Client: What stands out at this site on the HPr domain-containing protein from Desulfobulbus sp.?

Consultant: A leucine on one of its helices, surrounded by side chains from the starting miniprotein binder. Every structure and outcome here is a prediction, with no binding measurement behind it.

Client: The target sequence is: MSVESLECRVNNPKGIHCRVATRIAEIVSSHDSQVQIAGSEKSADCASILDILSLALTRNSRVVFTADGRDAAVVLDALQSLLAKTEDP

The starting binder is: SEEEEEEEEEEEEAAVFKKLSKKARVKMQRAFADAIDEELEDASPKEFAKYVKKFRKKFIKAIRQGREGKFEEAIDEVIEKIIEAVEEMMEQ

This is the structural model for those sequences.
Amino acid sequence: MSVESLECRVNNPKGIHCRVATRIAEIVSSHDSQVQIAGSEKSADCASILDILSLALTRNSRVVFTADGRDAAVVLDALQSLLAKTEDP
Amino acid sequence: SEEEEEEEEEEEEAAVFKKLSKKARVKMQRAFADAIDEELEDASPKEFAKYVKKFRKKFIKAIRQGREGKFEEAIDEVIEKIIEAVEEMMEQ
Repeated sequence: MSVESLECRVNNPKGIHCRVATRIAEIVSSHDSQVQIAGSEKSADCASILDILSLALTRNSRVVFTADGRDAAVVLDALQSLLAKTEDP
Repeated sequence: SEEEEEEEEEEEEAAVFKKLSKKARVKMQRAFADAIDEELEDASPKEFAKYVKKFRKKFIKAIRQGREGKFEEAIDEVIEKIIEAVEEMMEQ
């Protein structure tokens, strides 16, 4: 079974702060895929708001989402749309 | 050592979360993050991550205490304990 990946840039001026991290976890929790987010040094399970926040990702960080599941492409598209926005969700 | 302590905390956290529904996990983690955010105002991601790490042990303790009651009815009580723990730590 192949794993799907997608590179995104963090466009929110405050980076991946509480609202963004919460929305990432909510999106992933509502889908049937396991998703990880990787920064330059560390990765985190996207089901964990606290682990996402611990990555300390700032504006313009490049991240890679890796999704494994039956709706991997759908969840990655939703996450890309989320990170593309500059406004808080 | 710090590495052994972090590994023990991660194992305890995983065990606590394994017994929770996905909805409860998100709600409790959101409450913890919101409590820190409310106390810090305009913290950078790096500053925020430091406080998450500092308070994580008390967060897990609050969840464990909440599990002794019915979880659906106790979520608000756990959230209150999380908020109180963050406020107490910030006053120090």

That leucine is the target's Leu50. Could Q29H, beside it in the binder's second helix, boost affinity?

Consultant: No, it is predicted to reduce binding. The binder's Gln29 hydrogen-bonds to the target's Ser48 and to the backbone of Ile49 and Leu50. Histidine still rests against these residues but loses the bonds, probably because its ring cannot place polar atoms as the flexible amide does.

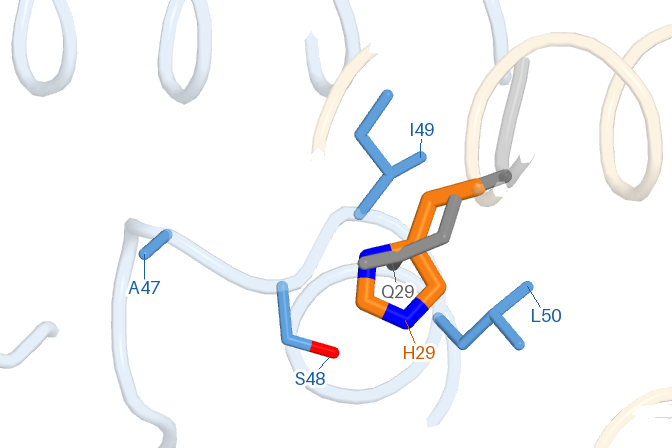
Q29H near the target's Ser48, Ile49 and Leu50, with the old side chain gray, the new one orange and target residues blue. Throughout, dashed lines are the polar contacts of just the one model drawn; some don't hold up in repeat predictions, and the text doesn't count them.

Client: What is the verdict on F32V/A33E/R56F/F59R: tighter, looser or the same?

Consultant: Much looser, by prediction. The binder's Phe32, Arg56 and Phe59 all lie against the target's Leu50, Arg56 pairs with Asp51, and Ala33 grazes a hydrophobic patch. The candidate has no reliable bound position. Putting charges near nonpolar surface may hurt, but no single substitution can be blamed.

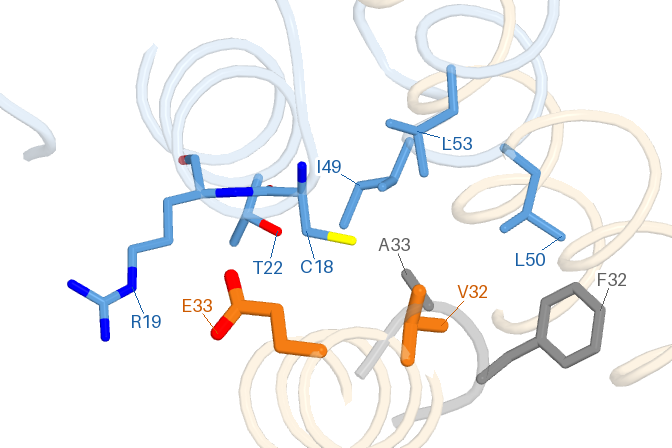
A33E and F32V, laid onto the earlier pose, near the target's Cys18, Ile49, Leu50 and Leu53.

Client: Does R30Y bind more tightly than the working design, which is still the starting sequence?

Consultant: No, predicted binding is far weaker. In the second helix, the binder's Arg30 leans on the target's Thr22 and forms a salt bridge with Glu26. Tyrosine leaves the docking uncertain; its rigid ring may not fit there.

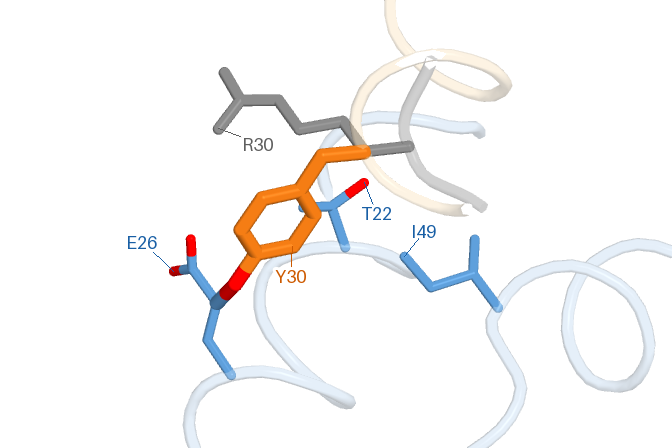
R30Y near the target's Thr22, Glu26 and Ile49.

Client: Could K22L/Q29I/F32Y/F59W strengthen binding?

Consultant: No, it is predicted to reduce binding sharply. The binder's Lys22 only brushes the target's Ser29, but the other substitutions remove the Gln29 amide and enlarge the rings beside the target's Leu50. No dependable complex emerges, and the effects cannot be separated.

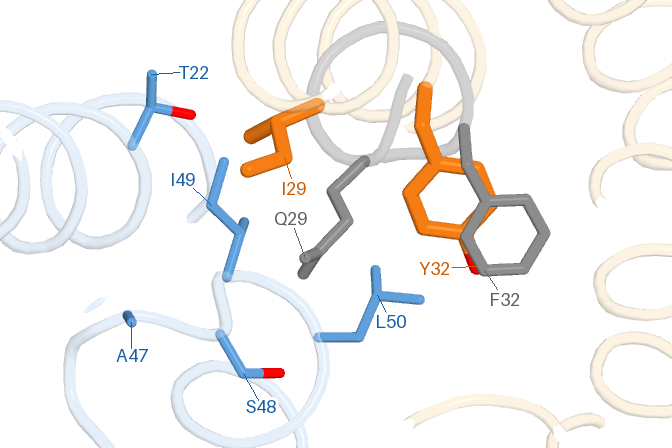
Q29I and F32Y, laid onto the earlier pose, near the target's Ser48, Ile49 and Leu50.

Client: And the verdict on Q29A alone?

Consultant: Far looser in the model. Alanine is too short for glutamine's packing and cannot offer its hydrogen bonds to the target's Ser48, Ile49 and Leu50. The binder no longer has a clear placement, suggesting that Gln29 anchors it.

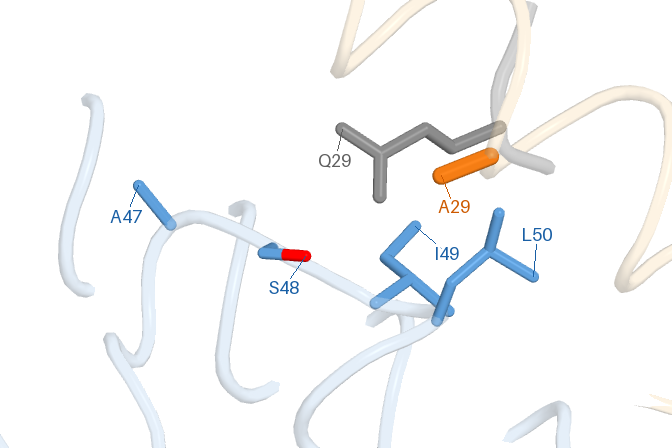
Q29A near the target's Ser48, Ile49 and Leu50.

Client: Does R30L hold the target more tightly than the working design?

Consultant: No, computed binding is much weaker. Leucine cannot keep arginine's salt bridge to the target's Glu26, and whether it rests on Thr22 is unknown because the pose is unreliable. Hydrophobicity alone apparently does not satisfy this position.

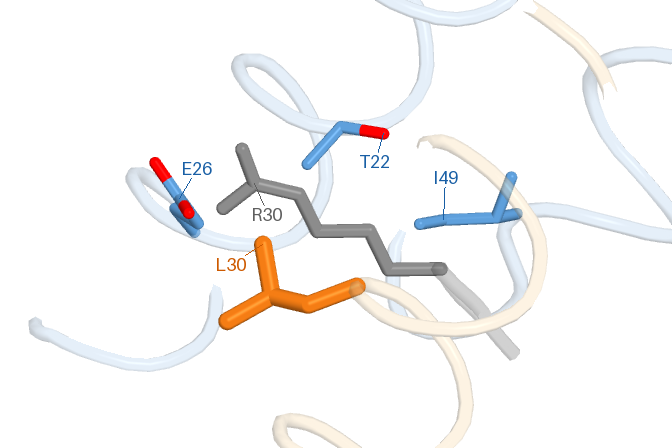
R30L near the target's Thr22, Glu26 and Ile49.

Client: Could F59Y, in the third helix, raise affinity?

Consultant: No, it is expected to lower it. The ring still meets the target's Leu50, but the binder's Arg56 loses its contact with that leucine, and Gln29 loses its bonds to Ser48 and the Leu50 backbone. The added hydroxyl may nudge a closely fitted cluster out of alignment.

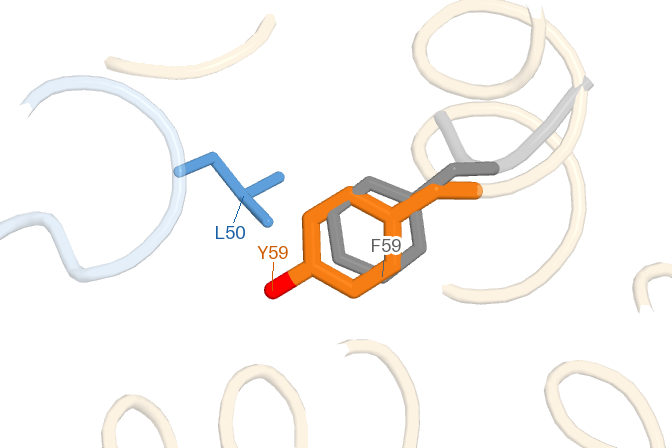
F59Y beside the target's Leu50.

Client: Tighter, looser or the same with V52M?

Consultant: Much looser, the prediction says. The binder's Val52, in the third helix, sits against the target's Leu50 and Leu53. With methionine the binding arrangement is unresolved, perhaps because the longer chain overfills a space suited to compact valine.

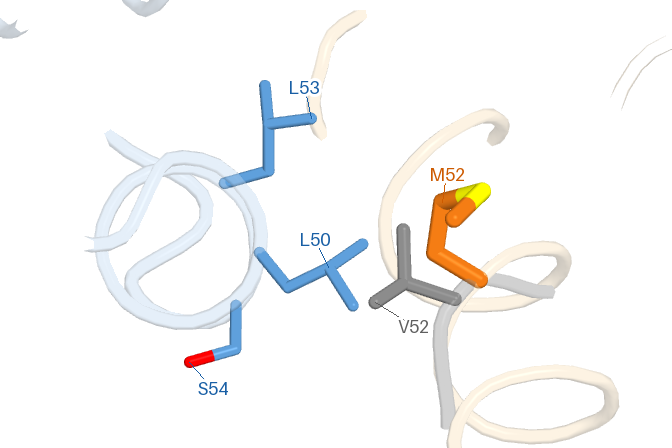
V52M near the target's Leu50, Leu53 and Ser54.

Client: Does R30T bind more tightly than the working design?

Consultant: Yes, it is predicted to, and it becomes the working design. Threonine keeps the contact with the target's Thr22, although the salt bridge to Glu26 disappears, as does the binder's Gln29 bond to Ser48. Both are therefore dispensable. The contacts do not explain the gain, but a small polar residue may fit where tyrosine and leucine do not.

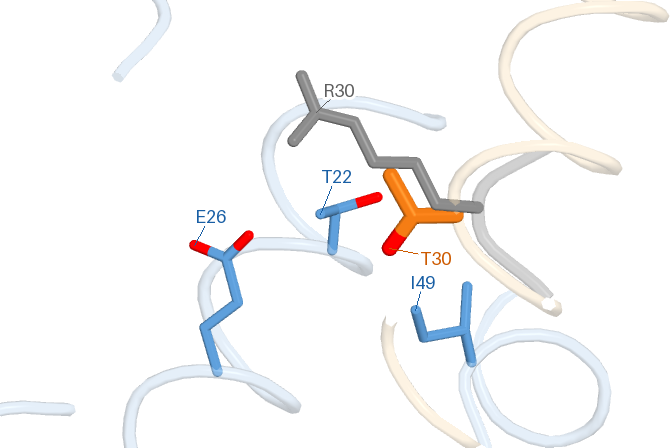
R30T near the target's Thr22, Glu26 and Ile49.

Client: Could adding A33S boost binding?

Consultant: No, it is predicted to weaken it. The binder's Ala33, in the second helix, just reaches the target's Cys18, Ile49 and Leu53. Serine grazes these and Thr22 without packing firmly. Its hydroxyl probably gives up water for little return in this greasy patch.

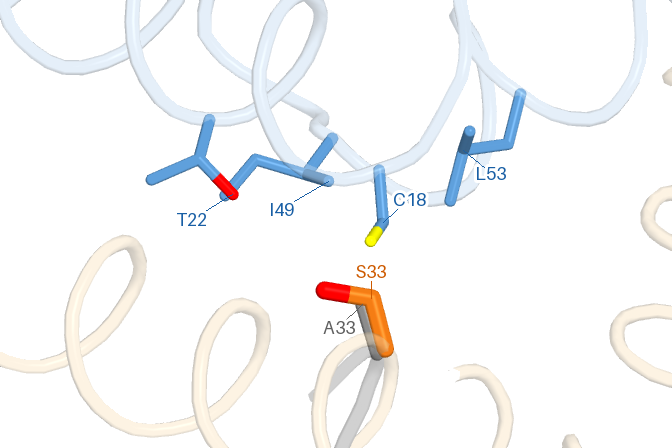
A33S near the target's Cys18, Thr22, Ile49 and Leu53.

Client: What is the verdict on F32I/D34Y/D37N/P45L?

Consultant: Far looser, as modelled. The binder's Ile32 and Asn37 keep their predecessors' contacts with the target's Leu50 and Cys18. Tyr34 trades a salt bridge with the target's Arg19 for packing on Arg19 and Cys18. Leu45 keeps Ala56 and Thr58 but exchanges Leu57 for His17, while the binder's Val52 leaves Leu53. Which change costs most is unclear.

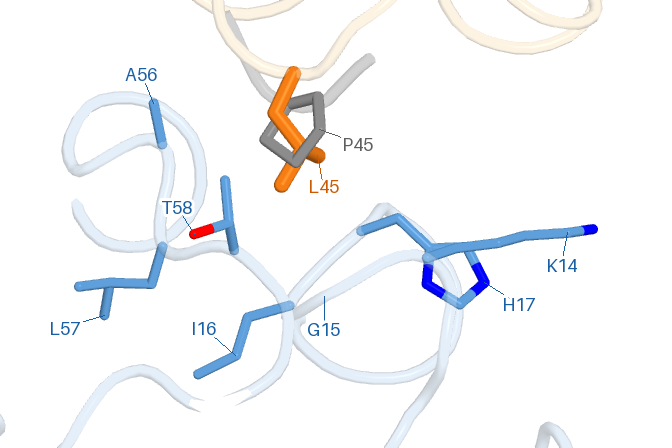
P45L near the target's His17, Ala56, Leu57 and Thr58.

Client: Does R56K bind more tightly than the working design?

Consultant: No, binding is expected to be far weaker. The binder's Arg56, in the third helix, both flanks the target's Leu50 and pairs with Asp51. Lysine keeps the charge, yet yields no trustworthy pose. Arginine's reach and flat, multiply bonding tip probably matter.

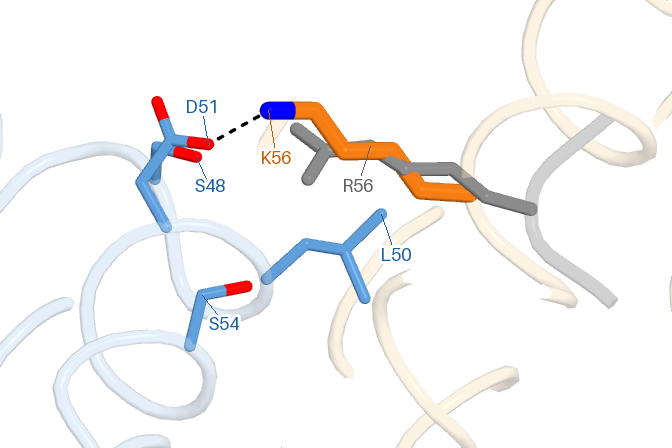
R56K near the target's Ser48, Leu50, Asp51 and Ser54.

Client: Could Q29H/F32H/F48Y/F59L improve affinity?

Consultant: No, computed affinity falls severely, and the binder finds no convincing placement. The substitutions replace its backbone-bonding glutamine, the phenylalanines on the target's Leu50, and Phe48, which rests on Leu53. Q29H is unfavorable alone in the starting design, but its share here is unknown.

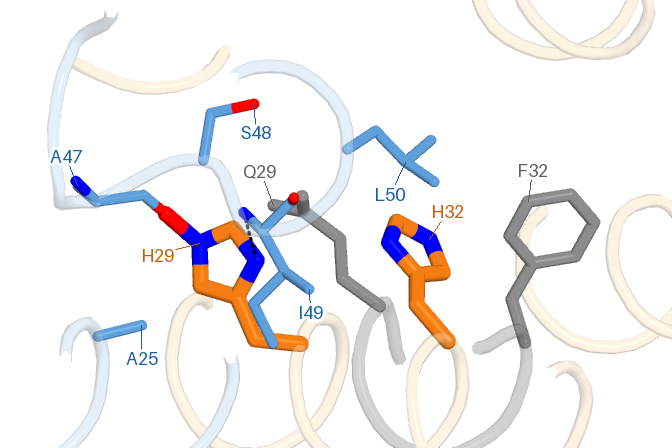
Q29H and F32H near the target's Ser48, Ile49 and Leu50.

Client: Tighter, looser or the same with A33V?

Consultant: Tighter, by prediction, so it joins R30T in the working design. Where alanine only skims the target's Cys18, Ile49 and Leu53, valine packs against them. Its extra methyl groups plausibly fill a hydrophobic gap, which would also explain why polar serine does poorly.

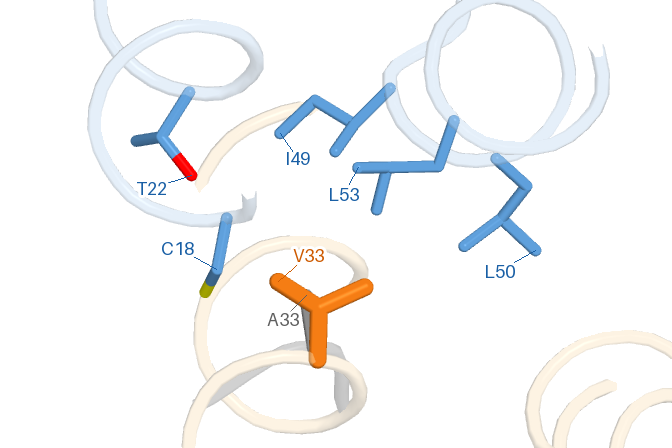
A33V near the target's Cys18, Ile49 and Leu53.

Client: Does D37E bind more tightly than that working design?

Consultant: No, modelled binding is weaker. In the binder's second helix, glutamate keeps aspartate's contact with the target's Cys18 and adds a salt bridge to Arg19. The contacts do not account for the loss, though an exposed ion pair often earns too little to pay for restraining a longer chain.

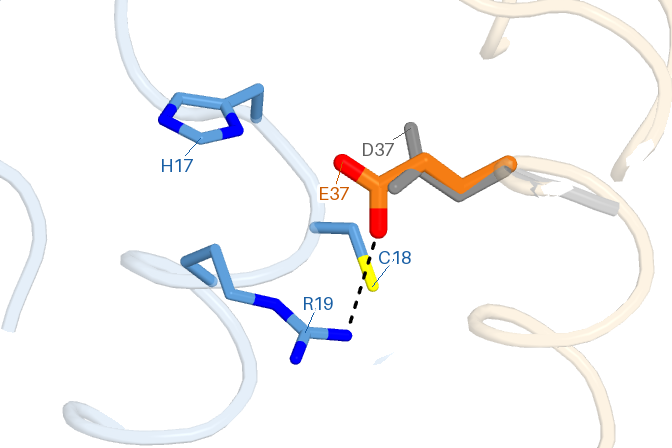
D37E near the target's His17, Cys18 and Arg19.

Client: Could Q29L/F32Q/D34V/F48L tighten binding?

Consultant: No, it is expected to loosen it greatly. The binder gives up the amide that bonds to the target's backbone, the rings on Leu50 and Leu53, and the charge that pairs with Arg19. No credible docking remains, and any of these changes could contribute.

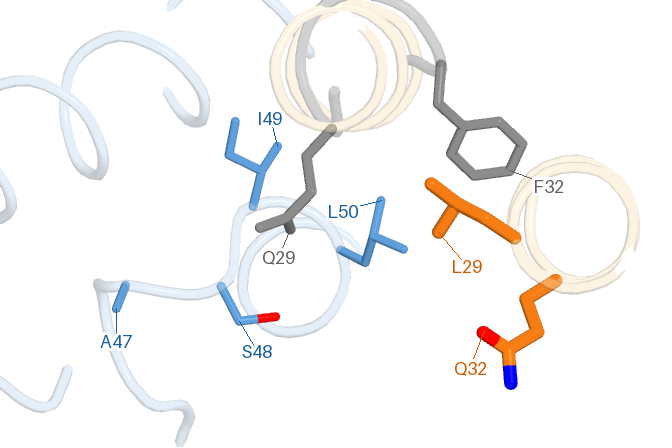
Q29L and F32Q, laid onto the earlier pose, near the target's Ser48, Ile49 and Leu50.

Client: What is the verdict on A49V, in the third helix?

Consultant: Much looser in the prediction. The binder's Ala49 touches the target's Ser54, whereas valine meets Leu53. The binder's Gln29, Val33 and Pro45 lose packing on Leu50, Leu53 and Ala56, respectively, although its Lys22 gains contacts with the target's Val28 and His31. The added bulk seems to tilt the binder off its central contacts.

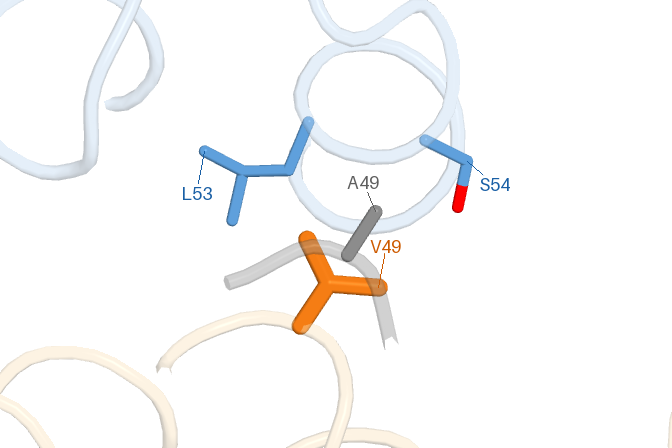
A49V near the target's Leu53 and Ser54.

Client: Does E9I/P45V/R67A/K70P bind more tightly than the working design?

Consultant: Yes, it is predicted to, and the whole set is carried forward. At the start of the third helix, Val45 keeps proline's contacts with the target's Ala56 and Thr58, drops Leu57, and adds Gly15 and His17. The binder's Lys22 gains a bond to the target's His31 backbone, while its Asp34 loses the bridge to Arg19. Positions 9, 67 and 70 make no lasting target contact, but could affect the fold, so Val45 cannot take sole credit.

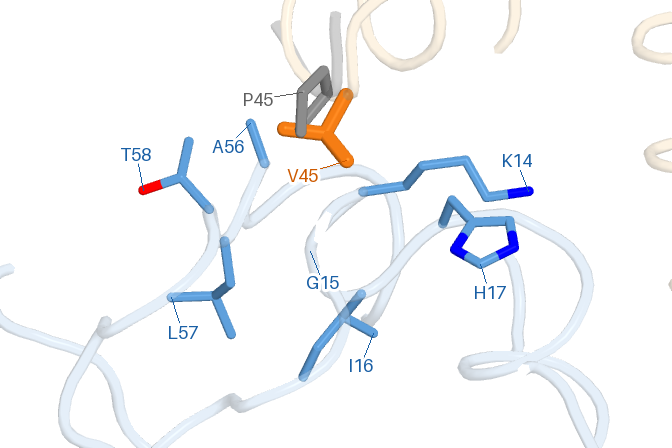
P45V near the target's Gly15, His17, Ala56 and Thr58.

Client: Could F32V on its own boost affinity?

Consultant: No, it is predicted to cause a large drop. Phenylalanine reaches the target's Leu50, but valine has no steady contact, and the binder's Phe59 loses that leucine too. New contacts from the binder's Phe55 to Leu50 and Ala49 to Ser54 do not compensate. The Phe32 ring appears to support the surrounding cluster.

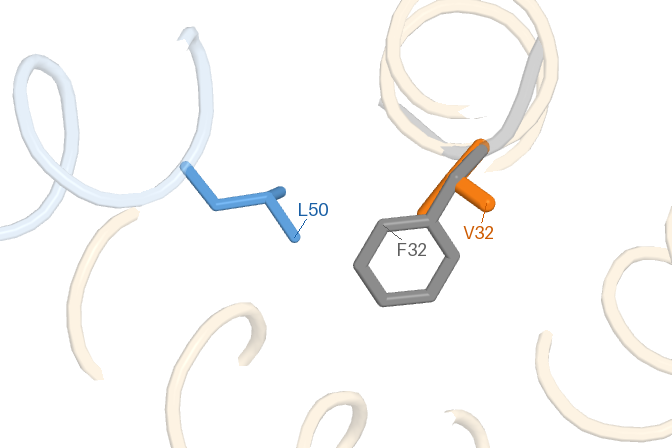
F32V beside the target's Leu50.

Client: Which design is best overall?

Consultant: The one carrying E9I/R30T/A33V/P45V/R67A/K70P. It is predicted to bind far better than the start, with a confidently modelled interface. Its sequence is: SEEEEEEEIEEEEAAVFKKLSKKARVKMQTAFVDAIDEELEDASVKEFAKYVKKFRKKFIKAIRQGAEGPFEEAIDEVIEKIIEAVEEMMEQ

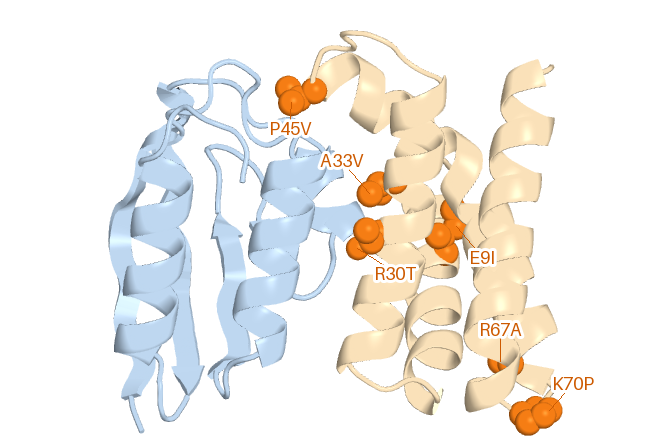
The final complex, with the target pale blue, the binder pale orange and side chains that differ from the start as orange spheres.

Client: What does this target want from a binder?

Consultant: The predictions favor enclosing the target's Leu50 with phenylalanines at binder positions 32 and 59, compact valine at 52, and arginine at 56, which also pairs with Asp51. They favor glutamine at 29 to bond to the backbone of the target's Ile49 and Leu50, small polar threonine at 30 against Thr22, and valine at 33 against Cys18, Ile49 and Leu53. Phe48 and Val45 extend the binder's nonpolar contact, though neither is tested alone.

They disfavor replacing Gln29, shrinking Phe32, swapping Arg56 for lysine, adding a hydroxyl at 33 or 59, putting tyrosine or leucine at 30, and enlarging 37, 49 or 52. Close fit around the target's hydrophobic patch appears to matter more than salt bridges at its edge.